# Fitting a nanobody to a DUF6894 protein

The binder covers a surface made of a helix and its neighbouring strands and loops, where aromatic side chains lie among many acidic ones. This surface belongs to the target, a DUF6894 domain-containing protein from Sphingomonadales. The binder is a nanobody with three binding loops, CDR1 to CDR3. All structures here are predicted, and every outcome is computed from their interfaces rather than measured.

Target sequence: MTRYYFHLYNDEITHDEEGMELADLDAAREWGRREVQYQAAESVKAHGHLILSHRLVICDAGGEVATITFGDVVRVG

Starting design: QVQLQESGGGLVQAGGSLRLSCAASRSDFNIIGMNWYRQPPGMQRELVATILGLFTTDYADSVKGRFTISRDRARNTVYLQMNSLKPEDTGVYYCNADIEEIETGEEYDYWGQGTQVTVSS

A model of the two together, with the target as the first chain:
């Protein structure tokens, strides 16, 4: 069990001050990927754009442990 | 097992405010998503507000600007702040949560028992 923090870098910066207890980094990546799916959809709905370099940064107590870009999750055909 | 407990309902005059709470009974689960539904007298249950994932919220058009959904992760509790209440907001409010067991990642869908909100004119 480790506490992970999810920081969203899209049209704004949203810092996750609370964090969440997850089993491991793989669980944190799964949560992050799902969140990026939601945020990519919201970006299209709210702003009419999809910026593939927008990202979610996952941290633990030691600092950054993963980054998920919108481009990592969304395929553009 | 997880139980969802709604609270905060009651009788209020039009223009008033109420805050509903939906608390999960255990802390070894994370809330993936939470919905507030309401069932007006003699009508079908309708979606009112949703929290999805970490940052996404959405609202029915009839409550936008008046209702705010929020969460406290440490308490595994989701709130619905209802301002500028109208008689048409009367109904039974249900919370519905999609939750994930922390150790296994298994997902479950639970409903609360409902809490009555009555808005008098």
């Amino acid at each position: 069990m480790t506490r992970y923090y999810f920081h969203l870098y899209n049209d704004e910066i949203t810092h996750d001050e609370e964090g969440m207890e997850l089993a491991d980094l793989d669980a944190a990546r799964e949560w992050g990927r799902r969140e990026v799916q939601y945020q990519a959809a919201e970006s299209v709905k709210a702003h009419g754009h999809l910026i593939l370099s927008h990202r979610l940064v996952i941290c633990d107590a030691g600092g950054e442990v993963a980054t998920i870009t919108f481009g990592d999750v969304v395929r553009v055909g | 097992q997880v139980q969802l407990q709604e609270s905060g309902g009651g009788l209020v005059q039009a223009g008033g405010s109420l805050r509903l709470s939906c608390a999960a009974s255990r802390s070894d689960f994370n809330i993936i998503g939470m919905n507030w539904y309401r069932q007006p007298p003699g009508m079908q249950r309708e979606l009112v507000a949703t929290i999805l994932g970490l940052f996404t919220t959405d609202y029915a058009d009839s409550v936008k600007g008046r209702f705010t959904i929020s969460r406290d992760r440490a308490r595994n509790t989701v709130y619905l702040q209802m301002n500028s209440l109208k008689p048409e907001d009367t109904g039974v409010y249900y919370c519905n949560a999609d939750i994930e067991e922390i150790e296994t990642g298994e997902e479950y869908d639970y409903w609360g028992q409902g809490t009555q909100v009555t808005v008098s004119s």

Numbering runs sequentially along each chain, not by an antibody scheme. Each trial alters the running best, initially the starting design.

## Trial 1

Could Gly53 to Trp with Glu103 to Tyr weaken the interaction? Yes, it likely weakens it greatly. Gly53 in CDR2 only grazes the target's Glu35 and Tyr38, and Glu103 in CDR3 grazes its Met1 and Ala23. The variant has no reliable placement, perhaps because a large ring cannot fit where glycine sat.

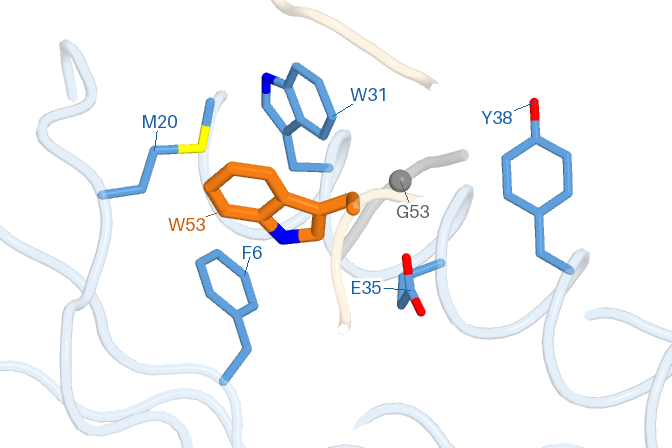
Gly53 to Trp beside the target's Trp31, Glu35 and Tyr38, with the old side chain gray, the new one orange and target residues blue. Here and below, any dashes link polar atoms that lie close in one sampled model; the discussion ignores those that don't recur across predictions.

## Trial 2

In which direction do Leu52 to Phe, Gly53 to Leu and Thr56 to Val push binding? Downward, by prediction. In CDR2, Phe52 still rests on the target's Tyr38, and Leu53 presses on its Arg34 and Glu35. Val56 reaches target Tyr38 but lacks the hydroxyl that hydrogen-bonded to Gln39. Binder Ile32 also leaves the target's Trp31 and Arg34, suggesting that added bulk displaces CDR1.

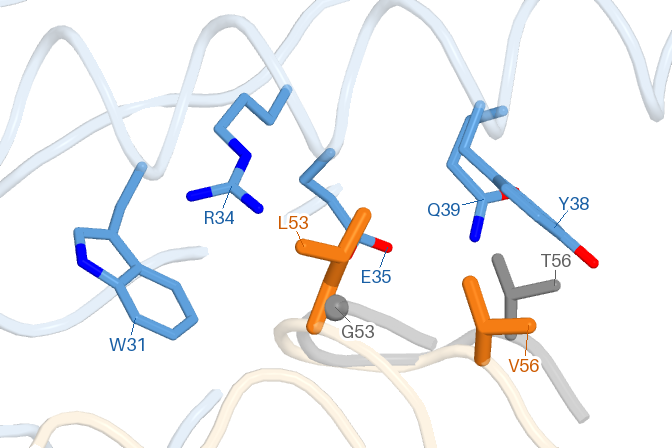
Gly53 to Leu and Thr56 to Val, with the target's Arg34, Glu35, Tyr38 and Gln39.

## Trial 3

Might Asn30 to Gly with Ile102 to Lys make a weaker binder? Yes, a weaker one is predicted. Asn30 in CDR1 lies against the target's Met20 and Trp31 and hydrogen-bonds to its Glu21 backbone. Ile102 in CDR3 covers target Met1 and Leu22. Neither replacement holds a lasting contact, and binder Ile32 and Glu100 lose the target's Trp31.

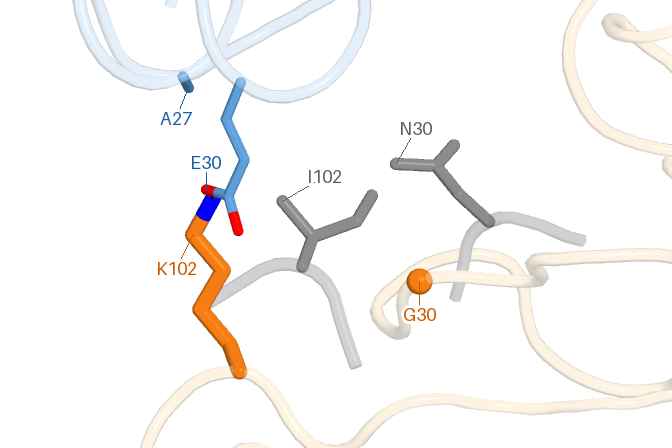
Asn30 to Gly and Ile102 to Lys, with the target's Ala27 and Glu30, the old binder laid onto the new pose.

## Trial 4

True or false: Leu54 to Gly with Glu100 to Val changes binding very little. False; predicted binding deteriorates sharply. Leu54 in CDR2 nestles against the target's Phe6, Trp31 and Glu35. Glu100 in CDR3 hydrogen-bonds to target Trp31 and forms a salt bridge with Arg34. Removing hydrophobic packing and a charge pair together may explain why no convincing complex emerges.

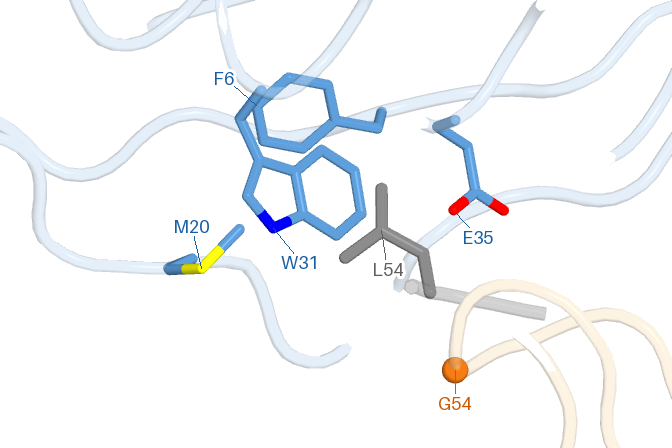
Leu54 to Gly, with the target's Phe6, Met20, Trp31 and Glu35.

## Trial 5

Could Gly53 to Tyr with Phe55 to Lys weaken the interaction? Yes, a large loss is expected. Phe55 in CDR2 lies on the target's Leu8, Thr14 and Glu35. Lysine trades that flat ring for a flexible, charged chain, while tyrosine may crowd binder position 53. The docking becomes uncertain.

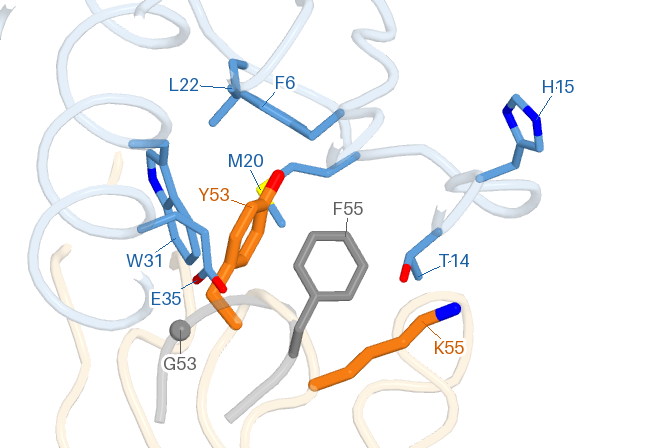
Gly53 to Tyr and Phe55 to Lys, with the target's Phe6, Thr14, Trp31 and Glu35, the variant laid onto the earlier pose.

## Trial 6

Which way do Gly53 to Asn and Glu100 to Tyr push binding? Far downward in the prediction, with no settled position on the target. Tyrosine cannot form a salt bridge with the target's Arg34, and even modest asparagine may be too large at binder position 53. Either could be responsible.

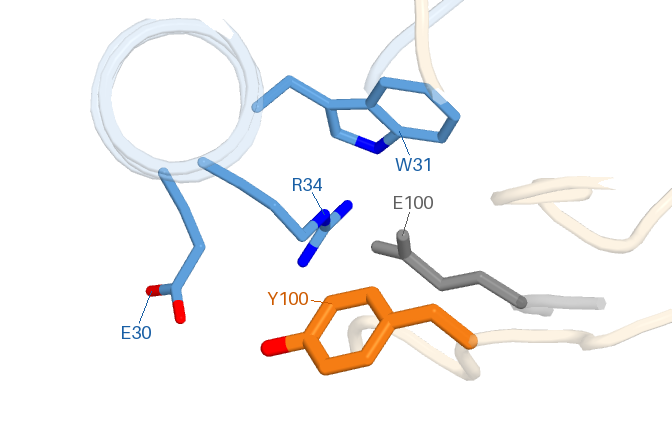
Glu100 to Tyr, with the target's Glu30, Trp31 and Arg34, the variant laid onto the earlier pose.

## Trial 7

Would Asn30 to Asp, Gly53 to Glu and Leu54 to Tyr make a weaker binder? Yes, much weaker, as modelled. No dependable complex remains to inspect. The new negative charges may be repelled by target acids such as Glu35, and tyrosine may overfill leucine's space.

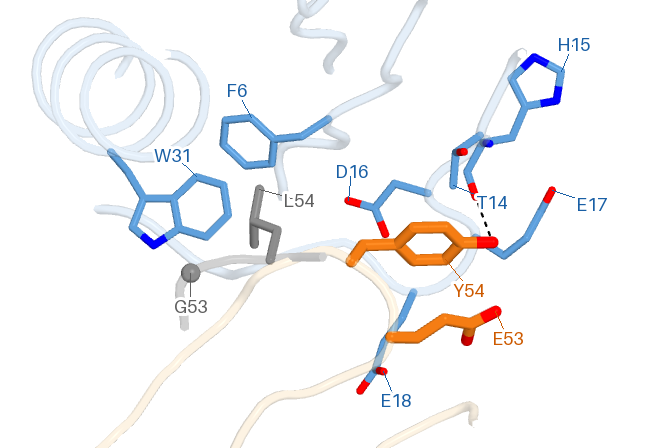
Leu54 to Tyr and Gly53 to Glu, with the target's Phe6, Asp16, Glu18 and Trp31.

## Trial 8

True or false: Leu52 to Ile, Leu54 to Val and Glu100 to Trp change binding very little. False; computed binding falls steeply, and the placement is unreliable. Valine is shorter than leucine and may miss the target's Phe6 and Trp31, while isoleucine reshapes the side chain facing its Tyr38. Tryptophan also removes the charge paired with target Arg34.

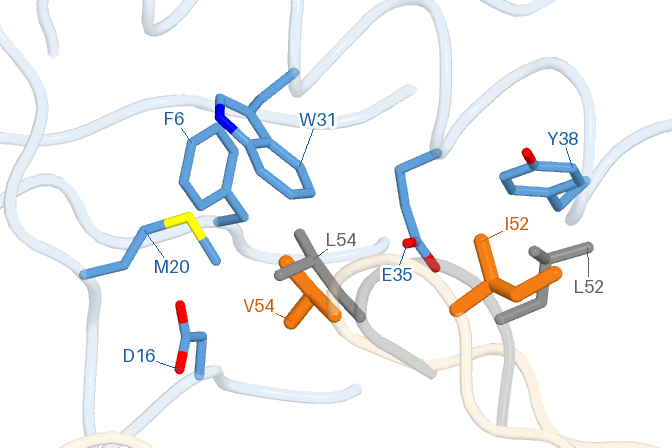
Leu54 to Val and Leu52 to Ile, with the target's Phe6, Trp31, Glu35 and Tyr38.

## Trial 9

Could Asn30 to Arg, Ile32 to Leu and Leu52 to Phe weaken the interaction? Yes, probably by a wide margin. Ile32 in CDR1 fits against the target's Trp31 and Arg34. Leucine branches differently, and the other replacements add bulk, but without a trustworthy structure the cause stays open.

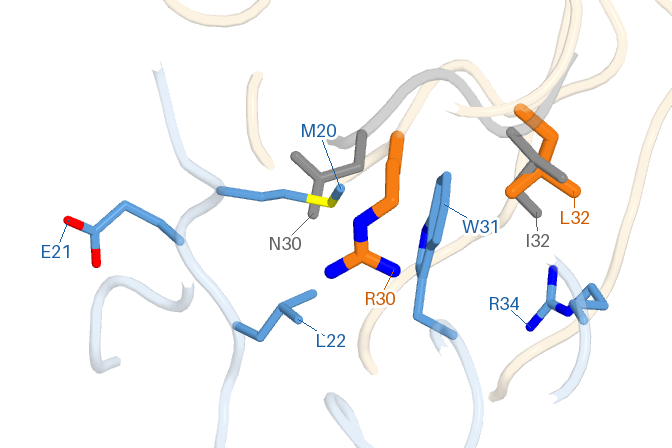
Asn30 to Arg and Ile32 to Leu, with the target's Met20, Glu21, Trp31 and Arg34.

## Trial 10

In which direction do Gly33 to Ile and Gly105 to Arg push binding? Upward, by prediction. Neither glycine keeps a contact with the target. Ile33 in CDR1 now brushes the target's Tyr38, while Arg105 in CDR3 rests on its Ala27 and forms a salt bridge with Glu30. Binder Leu54 also gains target Met20. Extending the interface plausibly helps, though the credit cannot be divided. Both substitutions enter the running best.

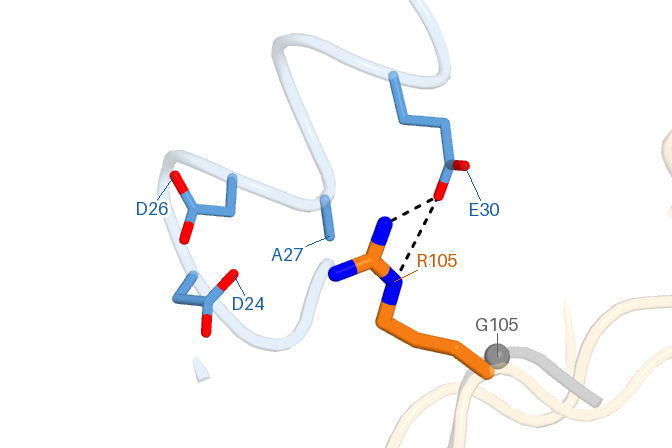
Gly105 to Arg, with the target's Asp24, Asp26, Ala27 and Glu30.

## Trial 11

Might Ile31 to Val, Leu54 to Pro and Asp58 to Glu make a weaker binder? Yes, far weaker is the prediction, with no clear docking. Ile31 in CDR1 only skims the target's Trp31, and Asp58 in CDR2 pairs with its Lys45; their replacements are conservative. Proline is the likelier culprit, since it constrains the backbone where Leu54 hydrogen-bonds to target Glu35.

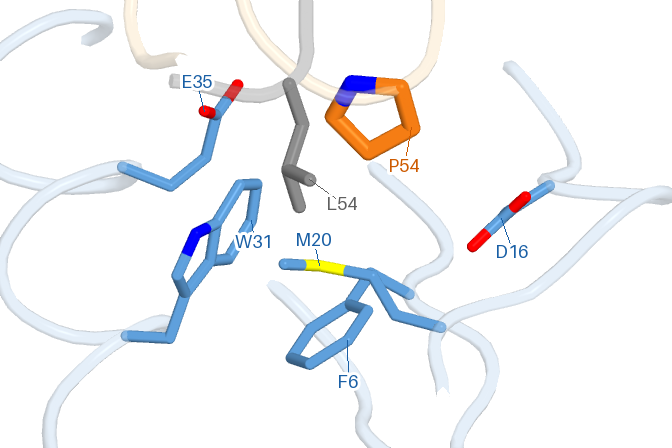
Leu54 to Pro, with the target's Phe6, Met20, Trp31 and Glu35.

## Trial 12

True or false: Asn30 to Asp, Leu52 to Phe and Leu54 to Val change binding very little. False; modelled binding deteriorates badly, leaving the complex undefined. Each substitution has appeared in an earlier setback. Valine's return suggests that hydrophobicity alone is insufficient against the target's Phe6 and Trp31.

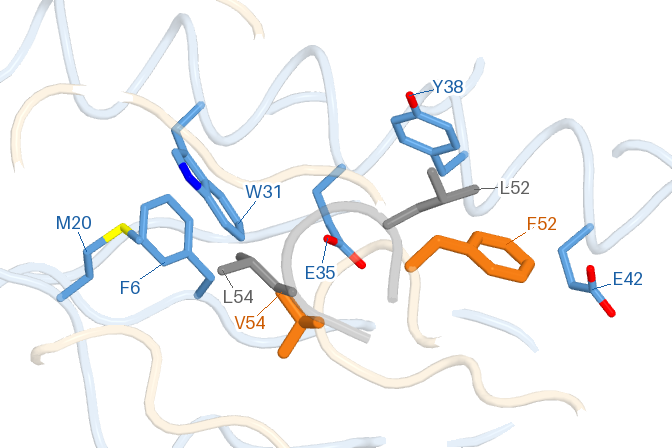
Leu54 to Val and Leu52 to Phe, with the target's Phe6, Trp31, Tyr38 and Glu42.

## Trial 13

Could Ile31 to Leu with Gly53 to Trp weaken the interaction? Yes, it likely weakens it severely. Both original residues touch the target only lightly, yet the variant finds no secure placement. Tryptophan at binder position 53 is shared with trial 1, pointing to crowding beside the target's Glu35 and Tyr38.

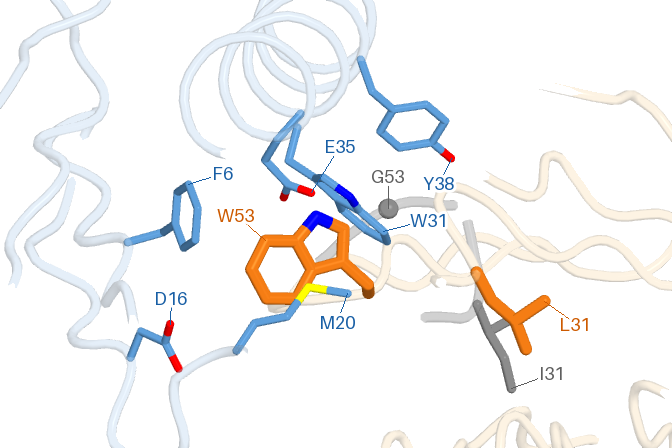
Gly53 to Trp and Ile31 to Leu, with the target's Trp31, Glu35 and Tyr38.

## Trial 14

Which way do Met34 to Val and Ile102 to Val push binding? Nowhere; the prediction stays about put. Position 34 in CDR1 makes no lasting target contact either way. The shorter Val102 keeps the target's Met1 but loses its Glu21 and Leu22, and binder Asn30 loses its hydrogen bond to the Glu21 backbone. Perhaps compensating, binder Thr56 gains target Glu35 and Tyr38, and binder Phe55 gains Phe6. The running best is unchanged.

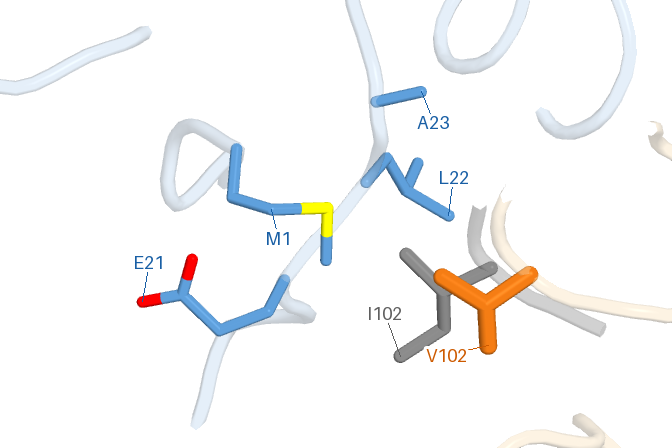
Ile102 to Val, with the target's Met1, Glu21, Leu22 and Ala23.

## Trial 15

Would Met34 to Val, Leu52 to Arg and Ile102 to Val make a weaker binder? Not weaker; it is predicted to be stronger. Only Arg52 distinguishes this from trial 14, so it earns the credit. Like leucine, it lies on the target's Tyr38, so the contacts do not explain the gain. Its positive charge may suit the aromatic ring and acidic surroundings. All three substitutions carry forward.

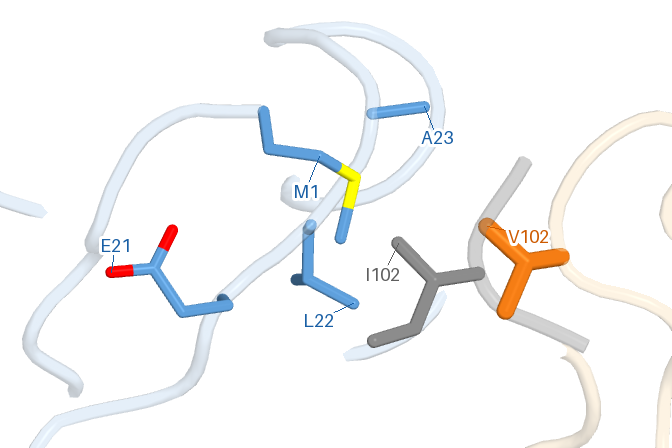
Ile102 to Val, with the target's Met1, Glu21, Leu22 and Ala23.

## Trial 16

True or false: Asn30 to Arg, Arg52 to Lys and Arg105 to Ile change binding very little. True, as computed. Arg30 keeps the target's Trp31 and regains a hydrogen bond to its Glu21 backbone. Lys52 preserves the positive charge against target Tyr38. Arg105, by now without its salt bridge, rests on target Ala27, whereas Ile105 merely grazes Arg34. Gains and losses may cancel, and none of these substitutions is kept.

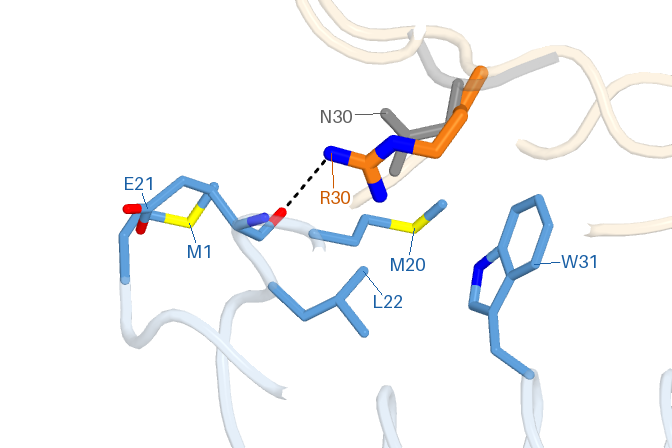
Asn30 to Arg, with the target's Met20, Glu21, Leu22 and Trp31.

## Trial 17

Could Phe55 to Tyr, Ile99 to Leu and Asp109 to Glu weaken the interaction? Unlikely; they are expected to strengthen it. Tyr55 keeps a ring against the target's Thr14 and Glu35, reaches its Leu8 and adds a hydrogen bond to its Phe6 backbone. Positions 99 and 109 in CDR3 stay clear of the target, while binder Arg105 gains target Asp26. The new hydroxyl is the likeliest cause, though it is not tested alone. All three join the running best.

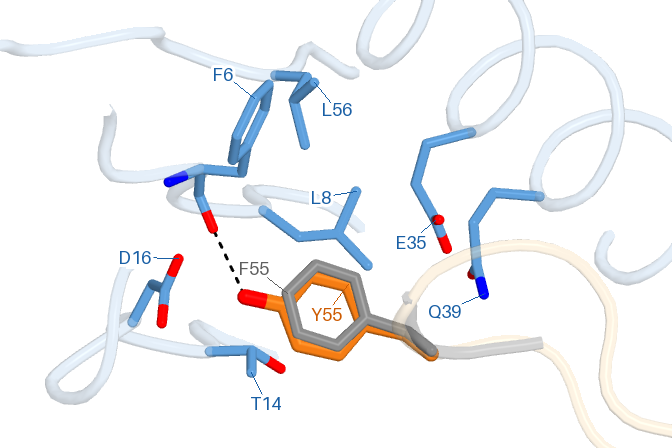
Phe55 to Tyr, with the target's Phe6, Leu8, Thr14 and Glu35.

## Trial 18

In which direction do Ile32 to Leu, Ile33 to Thr and Leu54 to Pro push binding? Steeply downward, by prediction, with no credible docking. Together they alter the side chains covering the target's Phe6, Trp31, Arg34 and Tyr38. Threonine is smaller and more polar than isoleucine, and proline may again distort CDR2.

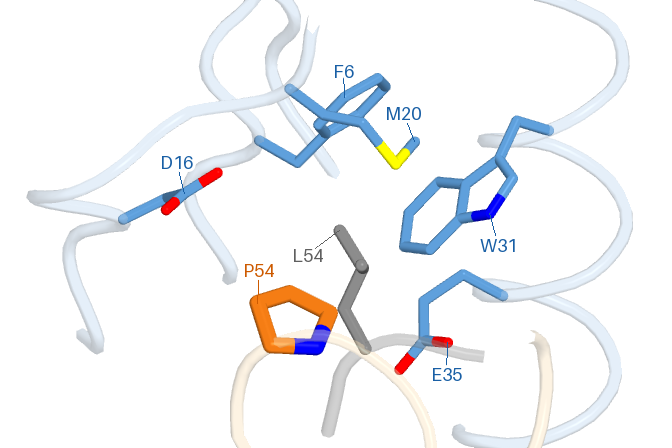
Leu54 to Pro, with the target's Phe6, Met20, Trp31 and Glu35.

## What this target wants

The best design comes from trial 17 and also carries the substitutions of trials 10 and 15. Its interface is confidently modelled, and it is predicted to bind far better than the starting design.

Final design: QVQLQESGGGLVQAGGSLRLSCAASRSDFNIIIVNWYRQPPGMQRELVATIRGLYTTDYADSVKGRFTISRDRARNTVYLQMNSLKPEDTGVYYCNADLEEVETREEYEYWGQGTQVTVSS

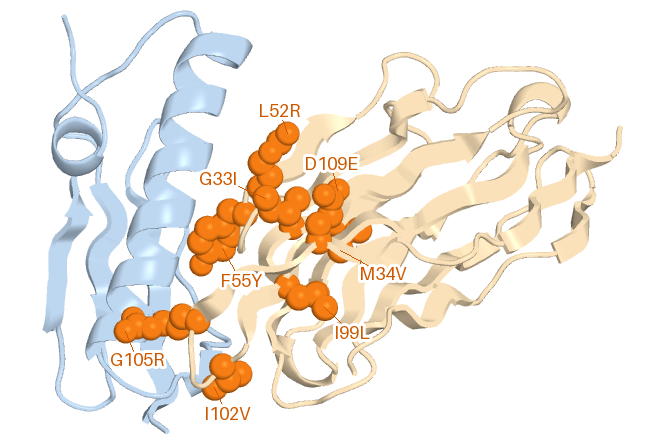
The final complex, with the target pale blue, the binder pale orange and side chains that differ from the start as orange spheres.

The predictions favor a closely fitted CDR2. That means a positive side chain at binder position 52, best supported for arginine, against the target's Tyr38, followed by glycine at 53 and leucine at 54 against the target's Phe6 and Trp31. Tyrosine at 55 offers both a ring and a hydroxyl, and Thr56 hydrogen-bonds to target Glu35 and Gln39.

Around this core, they favor hydrophobic Ile32 on the target's Trp31 and Arg34, Ile33 on its Tyr38, and acidic Glu100 bridging its Trp31 and Arg34. Binder Asp58 pairs with target Lys45, and the framework's Arg73, never varied, pairs with target Asp16 and Glu18. Binder positions 30, 102 and 105 appear more tolerant, though not of every replacement.

The predictions argue against adding a side chain at binder position 53, reshaping Leu54 or removing Glu100's charge. Every such variant fares worse, although each also carries other substitutions, so the individual costs remain inferences.